# Designing a minibinder against glutaredoxin

This site on glutaredoxin posed a mixed chemical problem. A phenylalanine, a tryptophan and a leucine offered nonpolar surface, but they lay among arginines and acidic residues, so a binder had to cover greasy side chains while accommodating charges of both signs.

Target sequence: MRVPAVTGRDNGGMFGRAKKKDAAKDPAARTVTLIGKPGCHLCDDARAVVEAVCAETGARWEERDILQDEALYKEYWEQIPVVLVDGEQHTFWRVDADRLRRELGA

Starting binder, 90 residues: NLKQLEKNLMPYNSSEMQEYYQELRKKAKRKSPRILKLAADIRIKFFEMFDLEDKLEAAGGKSKKIERQINNVKRQIIRLMAGLIKEINQ

The two are predicted to dock like this:
């Protein structure tokens, strides 16, 4: 007997969000922020990981460019790429997909 | 002490090393010139380790020379982090 439908996260309404996992770590309620700049090879690598993990888990993500924001530049220029989860620093430089999934609650 | 730290951290992969350093970095509330210098030197060595890991992957994961180079850089990172721990604890 075949399974008829894909339960992709794009539906947003699949059977109960996160199946009552730890509500503080429901991936669909989380936002990942990638802080970097253009022309940064490690930032490109980090983006690929963040995109893939967020697509997989349902988390939202956004990207910030330190060259467009003096406060971000002052705070992060020597650490980029930096990955925040809900505004709190998760990691910097190389992003490990498994570690990011765990942080998001997946 | 440094020897114990090396024993504990040498088995770490680069992701685990980054995680350890991230937690250590959070504890560095002061930004003295010594702490900033250590942080800069640590960053340089992590980037060297990343480049070597990319080279090892390009070599099919099989190069004793590159593996030795990675281990040498890892020891340097650990020595720098031991210095940072001392500065944090002042």
């Amino acid at each position: 007997m075949r399974v008829p439908a894909v339960t992709g996260r794009d539906n947003g309404g699949m059977f109960g969000r996160a199946k009552k996992k730890d509500a503080a770590k429901d991936p669909a309620a989380r936002t990942v922020t990638l802080i970097g700049k253009p022309g940064c090879h490690l930032c490109d690598d980090a983006r690929a990981v963040v995109e893939a993990v967020c697509a997989e888990t349902g988390a939202r993500w956004e990207e910030r460019d330190i060259l467009q924001d003096e406060a971000l530049y002052k705070e992060y220029w020597e650490q980029i790429p930096v990955v925040l989860v809900d505004g709190e620093q998760h990691t910097f430089w190389r992003v490990d997909a498994d570690r990011l999934r765990r942080e998001l609650g997946a | 002490n440094l020897k114990q730290l090396e024993k504990n951290l040498m088995p770490y992969n680069s992701s685990e090393m980054q995680e350890y350093y991230q937690e250590l970095r959070k504890k560095a509330k002061r930004k003295s010139p010594r702490i900033l210098k250590l942080a800069a030197d640590i960053r340089i060595k992590f980037f060297e380790m990343f480049d070597l890991e990319d080279k090892l992957e390009a070599a099919g994961g099989k190069s004793k020379k590159i593996e030795r180079q990675i281990n040498n850089v890892k020891r340097q990172i650990i020595r720098l982090m031991a210095g940072l721990i001392k500065e944090i604890n002042q």

All structures and outcomes here were computed from models of the interface, and none was measured.

The binder met the target through helices 2 and 3. Its Y21, R43, F46, F47 and F50 gathered around target W93, while its Q18 hydrogen-bonded to target T91 and the backbone of F92 and R94. Each variant was made from, and compared with, the best design so far, called the reference. Substitutions always refer to the binder.

## F47L/D54W

On helix 3, binder F47 rested against target L42 and W93, and binder D54 formed a salt bridge with target R94. Replacing them with leucine and tryptophan was predicted to weaken binding. The variant could not be placed reliably, so its contacts were unknown. Losing either the ring or the charge may have contributed.

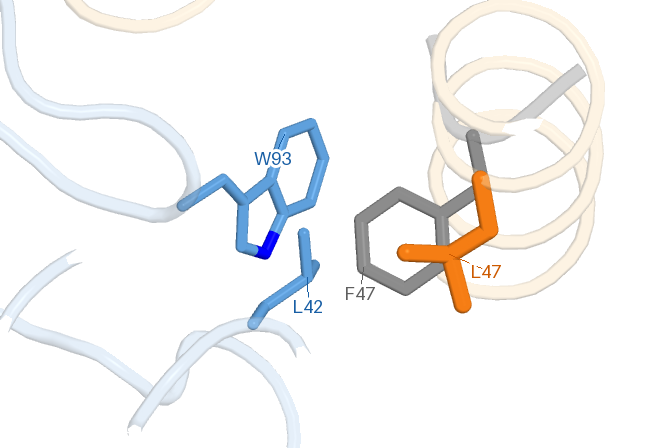
F47L beside target L42 and W93, with the old side chain gray, the new one orange and target residues blue. In every panel, a dashed line is a polar contact in that particular model; the text counts only contacts that most of the models share.

## Q22E/D54E

Binder Q22, on helix 2, lay against target F92, while binder D54 paired with target R94. With glutamate at both positions, predicted affinity increased greatly, and this variant became the reference.

E22 kept the contact with target F92, hydrogen-bonded to T91 and formed a salt bridge with R99. Binder E54 gave up its salt bridge and sat near the like-charged target D45. A carboxylate suited to both a hydroxyl and an arginine made position 22 the likelier source of the gain, although the substitutions were not separated.

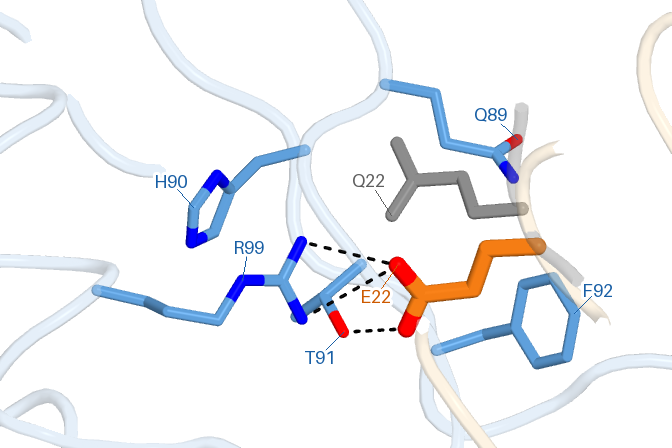
Q22E with target Q89, H90, T91, F92 and R99.

## E22Q/F50W

Binder E22, which engaged target T91, F92 and R99, returned to glutamine. Binder F50, which touched target L42, W93 and R94 from helix 3, became tryptophan. Computed binding went down sharply. Q22 met only target Q89 and F92, and W50 lost target L42 and a backbone hydrogen bond to R94. Both the missing charge and a poorly fitting larger ring were plausible causes.

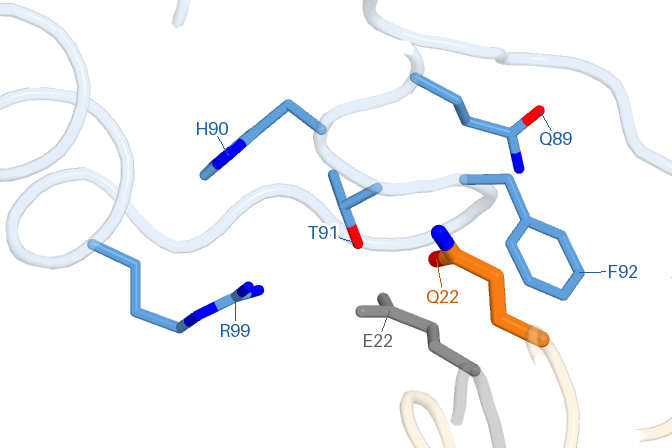
E22Q with target Q89, H90, T91, F92 and R99.

## R43F/F47I

Binder R43 and F47 both bordered target W93, with F47 also reaching target L42. Phenylalanine and isoleucine in their places made a far poorer predicted binder. No dependable arrangement of the complex emerged, but the result suggested that nonpolar character alone was insufficient around the target's indole ring.

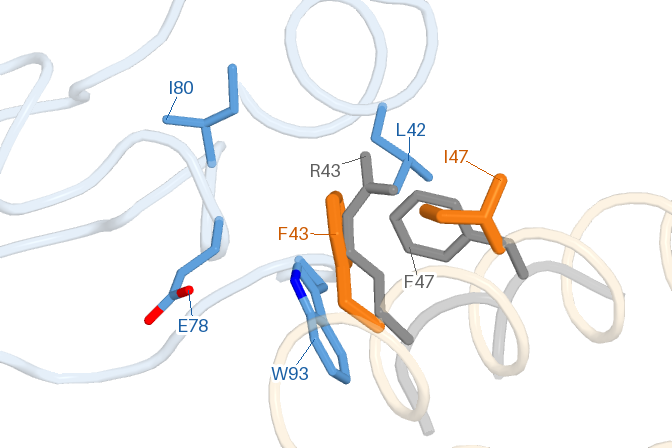
R43F/F47I among target L42, E78, I80 and W93.

## R25W/A39K

Binder R25, on helix 2, formed a salt bridge with target E78, whereas binder A39, on helix 3, had no consistent partner. The variant with tryptophan and lysine was predicted to bind more tightly and became the reference, carrying Q22E/D54E as well.

W25 lay against target Q79 and F92, while K39 made no lasting contact. Burying surface under a broad ring probably outweighed the lost ion pair, though an indirect contribution from the lysine could not be excluded.

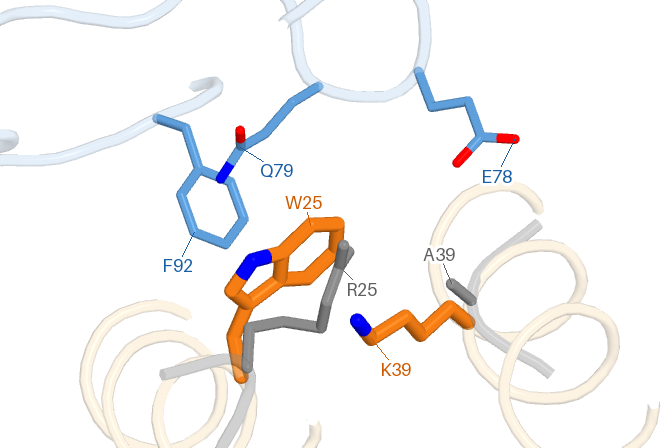
R25W/A39K with target E78, Q79 and F92.

## S15Y/F50Y

Tyrosine replaced both binder S15, which hydrogen-bonded to target D96 from helix 2, and binder F50, which contacted target L42, W93 and R94. Predicted affinity was essentially unchanged, and the reference stayed.

Y15 traded its hydrogen bond for packing against target R94 and D96. Y50 kept its neighbours but lost the backbone hydrogen bond, while binder E22 gained one to the backbone of target F92. Gains and losses may have cancelled.

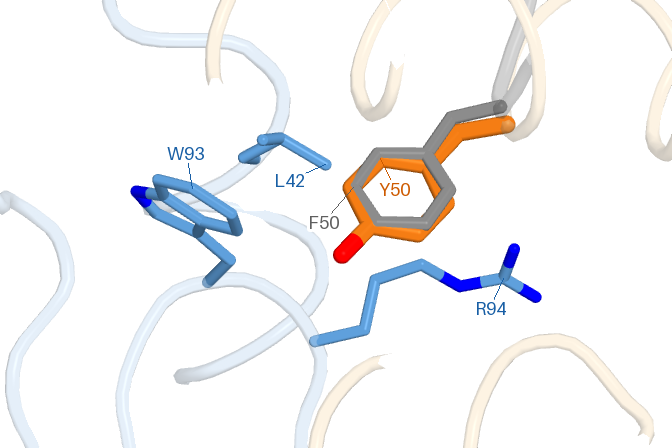
F50Y beside target L42, W93 and R94.

## E22W/F50G

Tryptophan replaced binder E22, the partner of target T91, F92 and R99, and glycine removed the binder's F50 ring from target L42, W93 and R94. Predicted affinity decreased steeply, and the model gave no trustworthy placement. The variant had sacrificed both a charge and nonpolar surface, and glycine may also have destabilized helix 3.

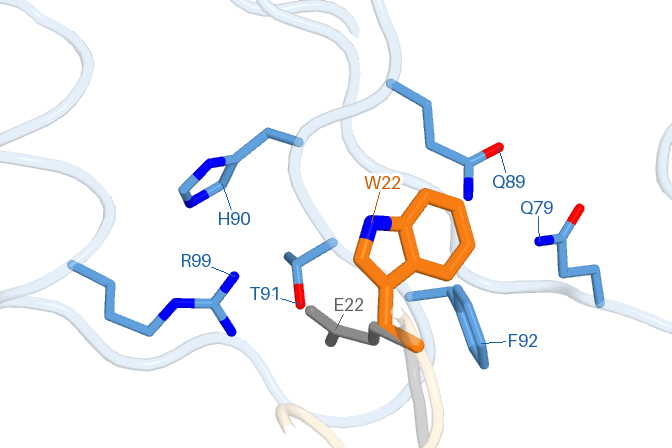
E22W laid onto the reference pose, with target Q79, Q89, H90, T91, F92 and R99.

## W25H/R43I

Binder W25 covered target Q79 and F92, and binder R43 flanked target W93. Changing them to histidine and isoleucine was predicted to weaken binding greatly. Both replacements kept the same partners, so the contacts did not explain the loss. The smaller side chains may simply have buried less surface.

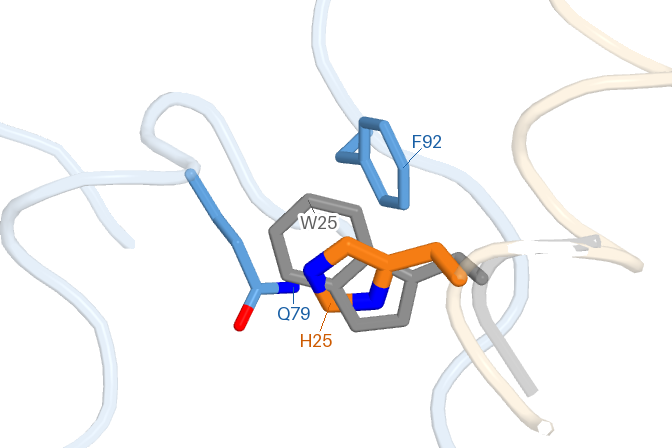
W25H beside target Q79 and F92.

## E22Q/E54D

Binder E22, against target T91, F92 and R99, and binder E54, near target D45, reverted to their starting identities. This variant was predicted to bind more weakly.

D54 recovered its salt bridge with target R94, Q22 hydrogen-bonded to target Q89 and the H90 backbone, and binder W25 gained contact with target E78. These apparently failed to replace the links to target T91 and R99, supporting the inference that glutamate mattered at position 22.

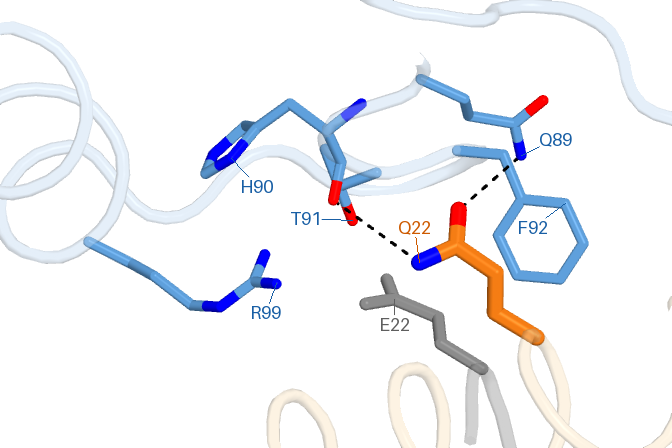
E22Q near target Q89, H90, T91, F92 and R99.

## E22K/F50H

Lysine reversed the charge of binder E22, which paired with target R99, and histidine replaced binder F50 beside target L42, W93 and R94. The result was a much poorer predicted binder with no well-defined pose. Repulsion from target R99 and a more polar ring at position 50 were both reasonable suspects.

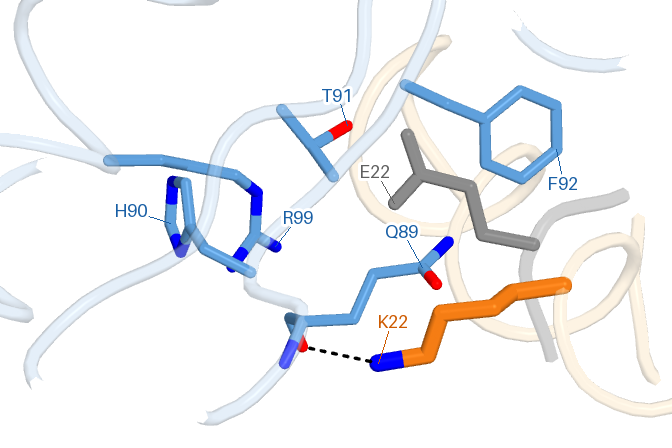
E22K with target Q89, H90, T91, F92 and R99.

## Y21L/W25S

On helix 2, binder Y21 spanned target F92 and W93, and binder W25 met target Q79 and F92. With leucine and serine there, computed binding went down markedly. L21 retained both partners, but S25 only grazed target F92. Stripping both rings from around that phenylalanine probably left it poorly covered.

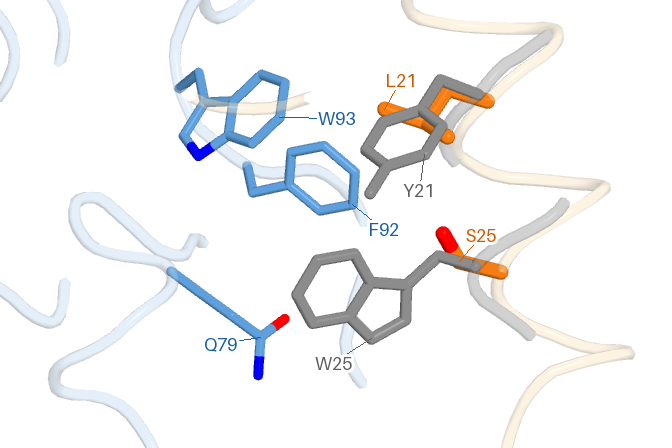
Y21L/W25S with target Q79, F92 and W93.

## E19D/Y21D

Aspartate replaced binder E19, a helix 2 salt-bridge partner of target R99, and binder Y21, which leaned on target F92 and W93. The variant was predicted to bind far more weakly. Its position on the target was uncertain, but a shorter reach at 19 and a charge facing aromatic rings at 21 could each have been costly.

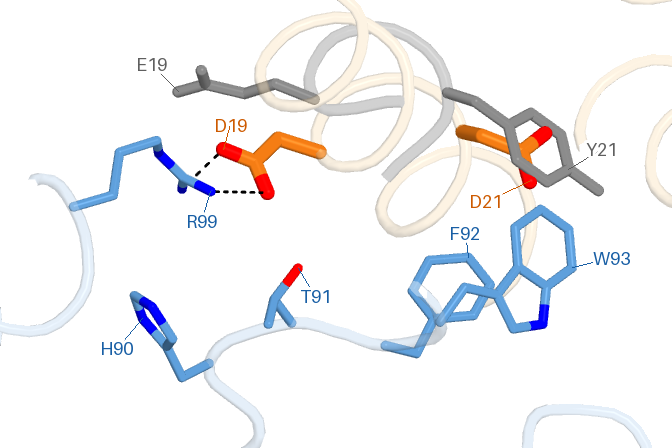
E19D/Y21D with target H90, T91, F92, W93 and R99.

## Q18L/F47N

Binder Q18 hydrogen-bonded to target T91 and the backbone of F92 and R94, while binder F47 touched target L42 and W93. Substituting leucine and asparagine greatly decreased predicted affinity.

L18 lay against target F92, W93 and R94, but its side chain could not form hydrogen bonds. N47 scarcely reached target L42, and binder F50 lost target L42 and W93, although binder R43 gained a hydrogen bond to the target's I80 backbone. Polar anchoring and nonpolar packing both appeared to suffer.

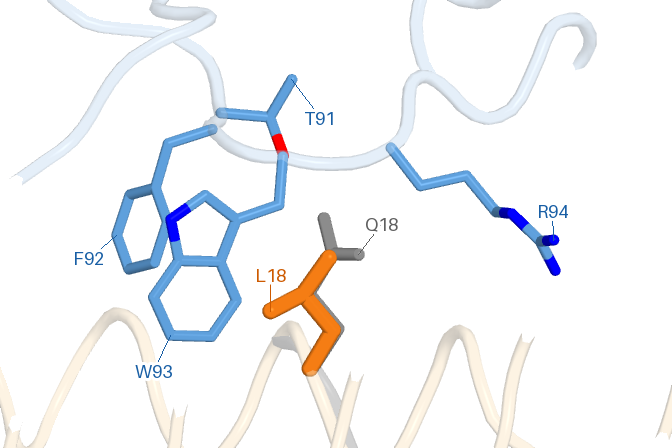
Q18L with target T91, F92, W93 and R94, the old binder laid onto the new pose.

## E22Q/W25R

Binder E22, engaged with target T91, F92 and R99, and binder W25, resting on target Q79 and F92, returned to glutamine and arginine. Together these were predicted to weaken binding substantially.

R25 regained its salt bridge with target E78 and still touched Q79 and F92. Q22 hydrogen-bonded to target Q89 and the H90 backbone in place of T91. These alternatives seemed a poor exchange for the indole and the ion pair with target R99.

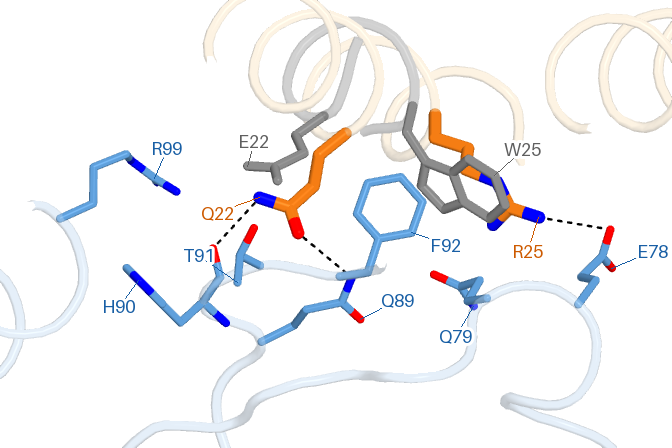
E22Q/W25R with target E78, Q79, Q89, H90, T91, F92 and R99.

## S14Y/F47I

Binder S14, on helix 2, hydrogen-bonded to target R94, and binder F47 bridged target L42 and W93. Tyrosine and isoleucine gave a far poorer predicted binder.

Y14 lay against target R94 without that hydrogen bond, and I47 kept only target L42. Binder F50 lost target W93 and its backbone bond to R94, and binder E53 lost its salt bridge to the same arginine. New contacts with target E78 and I80 suggested a shifted interface that failed to compensate.

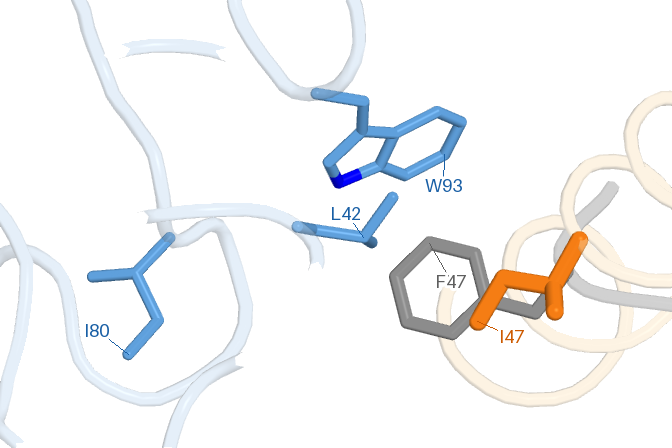
F47I beside target L42, I80 and W93.

## E22W/W25E

This variant swapped the binder's glutamate facing target T91 and R99 with its tryptophan over target Q79 and F92. Computed binding dropped steeply. W22 contacted target Q89 and F92, but E25 only brushed target Q79, and binder Q18 and F50 lost some packing. Binder K39 gained a salt bridge with target E78. Since composition was unchanged, the placement of charge and ring evidently mattered.

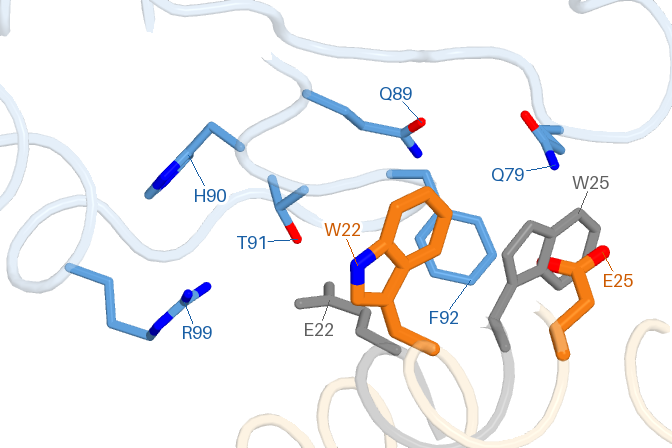
E22W/W25E with target Q79, Q89, H90, T91, F92 and R99.

## W25Y/F46G

Binder W25, against target Q79 and F92, became tyrosine, and binder F46, against target W93 from helix 3, became glycine. Predicted affinity decreased greatly, and no reliable pose was found. Glycine could have opened a gap and loosened the helix, so this pair said little about tyrosine alone at position 25.

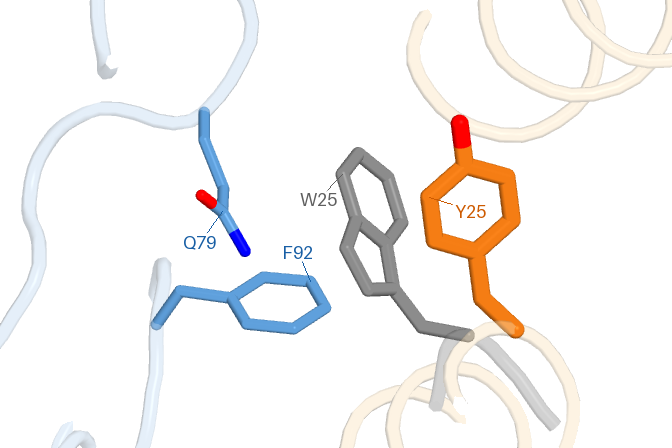
W25Y laid onto the reference pose, beside target Q79 and F92.

## Y21W/E54K

Binder Y21 contacted target F92 and W93, and binder E54 sat close to target D45. With tryptophan and lysine, the design was predicted to bind much more weakly. W21 kept both aromatic partners and K54 formed a salt bridge with target D45, so the contacts offered no explanation. The larger ring may have fitted poorly.

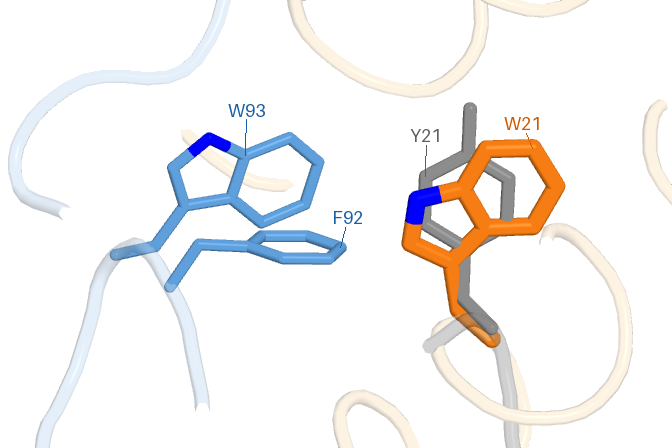
Y21W beside target F92 and W93.

## W25Q/F50Q

Glutamine replaced binder W25, over target Q79 and F92, and binder F50, beside target L42, W93 and R94. Computed binding went down by a wide margin. The complex could not be modelled with confidence, but flexible polar amides were probably poor substitutes for broad rings on these surfaces.

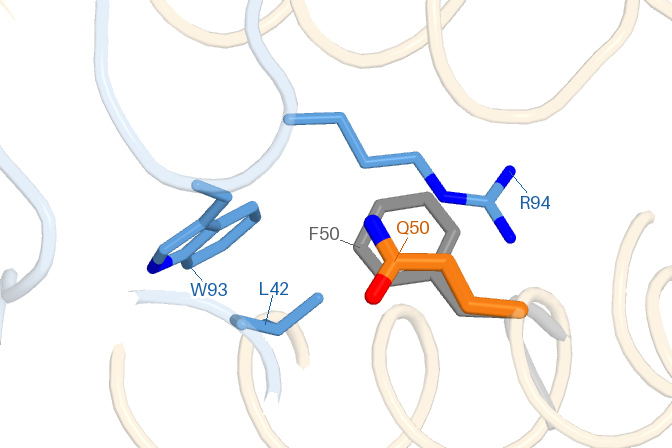
F50Q laid onto the reference pose, with target L42, W93 and R94.

## Q22E/R25W/A39K/D54E

The best design carried these four substitutions. It had a confidently modelled interface and was predicted to bind far more tightly than the starting binder.

Final sequence: NLKQLEKNLMPYNSSEMQEYYEELWKKAKRKSPRILKLKADIRIKFFEMFDLEEKLEAAGGKSKKIERQINNVKRQIIRLMAGLIKEINQ

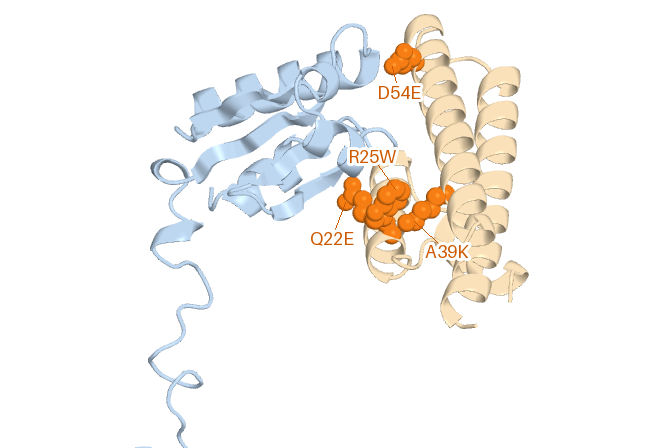
The whole final complex, with the target pale blue, the binder pale orange and side chains that differ from the start as orange spheres.

The predictions favored aromatic cover for the target's nonpolar patch: binder Y21 across target F92 and W93, binder W25 over target Q79 and F92, and binder F46, F47 and F50, joined by R43, around target W93. Binder F47 and F50 also reached target L42, and tyrosine was tolerated at 50 alongside S15Y.

Around that patch, they favored well-placed polar groups: the amide of binder Q18 against the target backbone, and binder E19 and E22 facing target R99, with E22 also bonding to target T91. Binder S14 and E53 engaged target R94. Binder K39 and E54 were carried along without clear evidence of their own value.

Because substitutions came in pairs, these individual preferences remained inferences. The predictions disfavored variants that removed the negative charge at 22, replaced the interface rings with small, aliphatic or more polar side chains, or enlarged 21 or 50 to tryptophan, even when a new salt bridge formed elsewhere.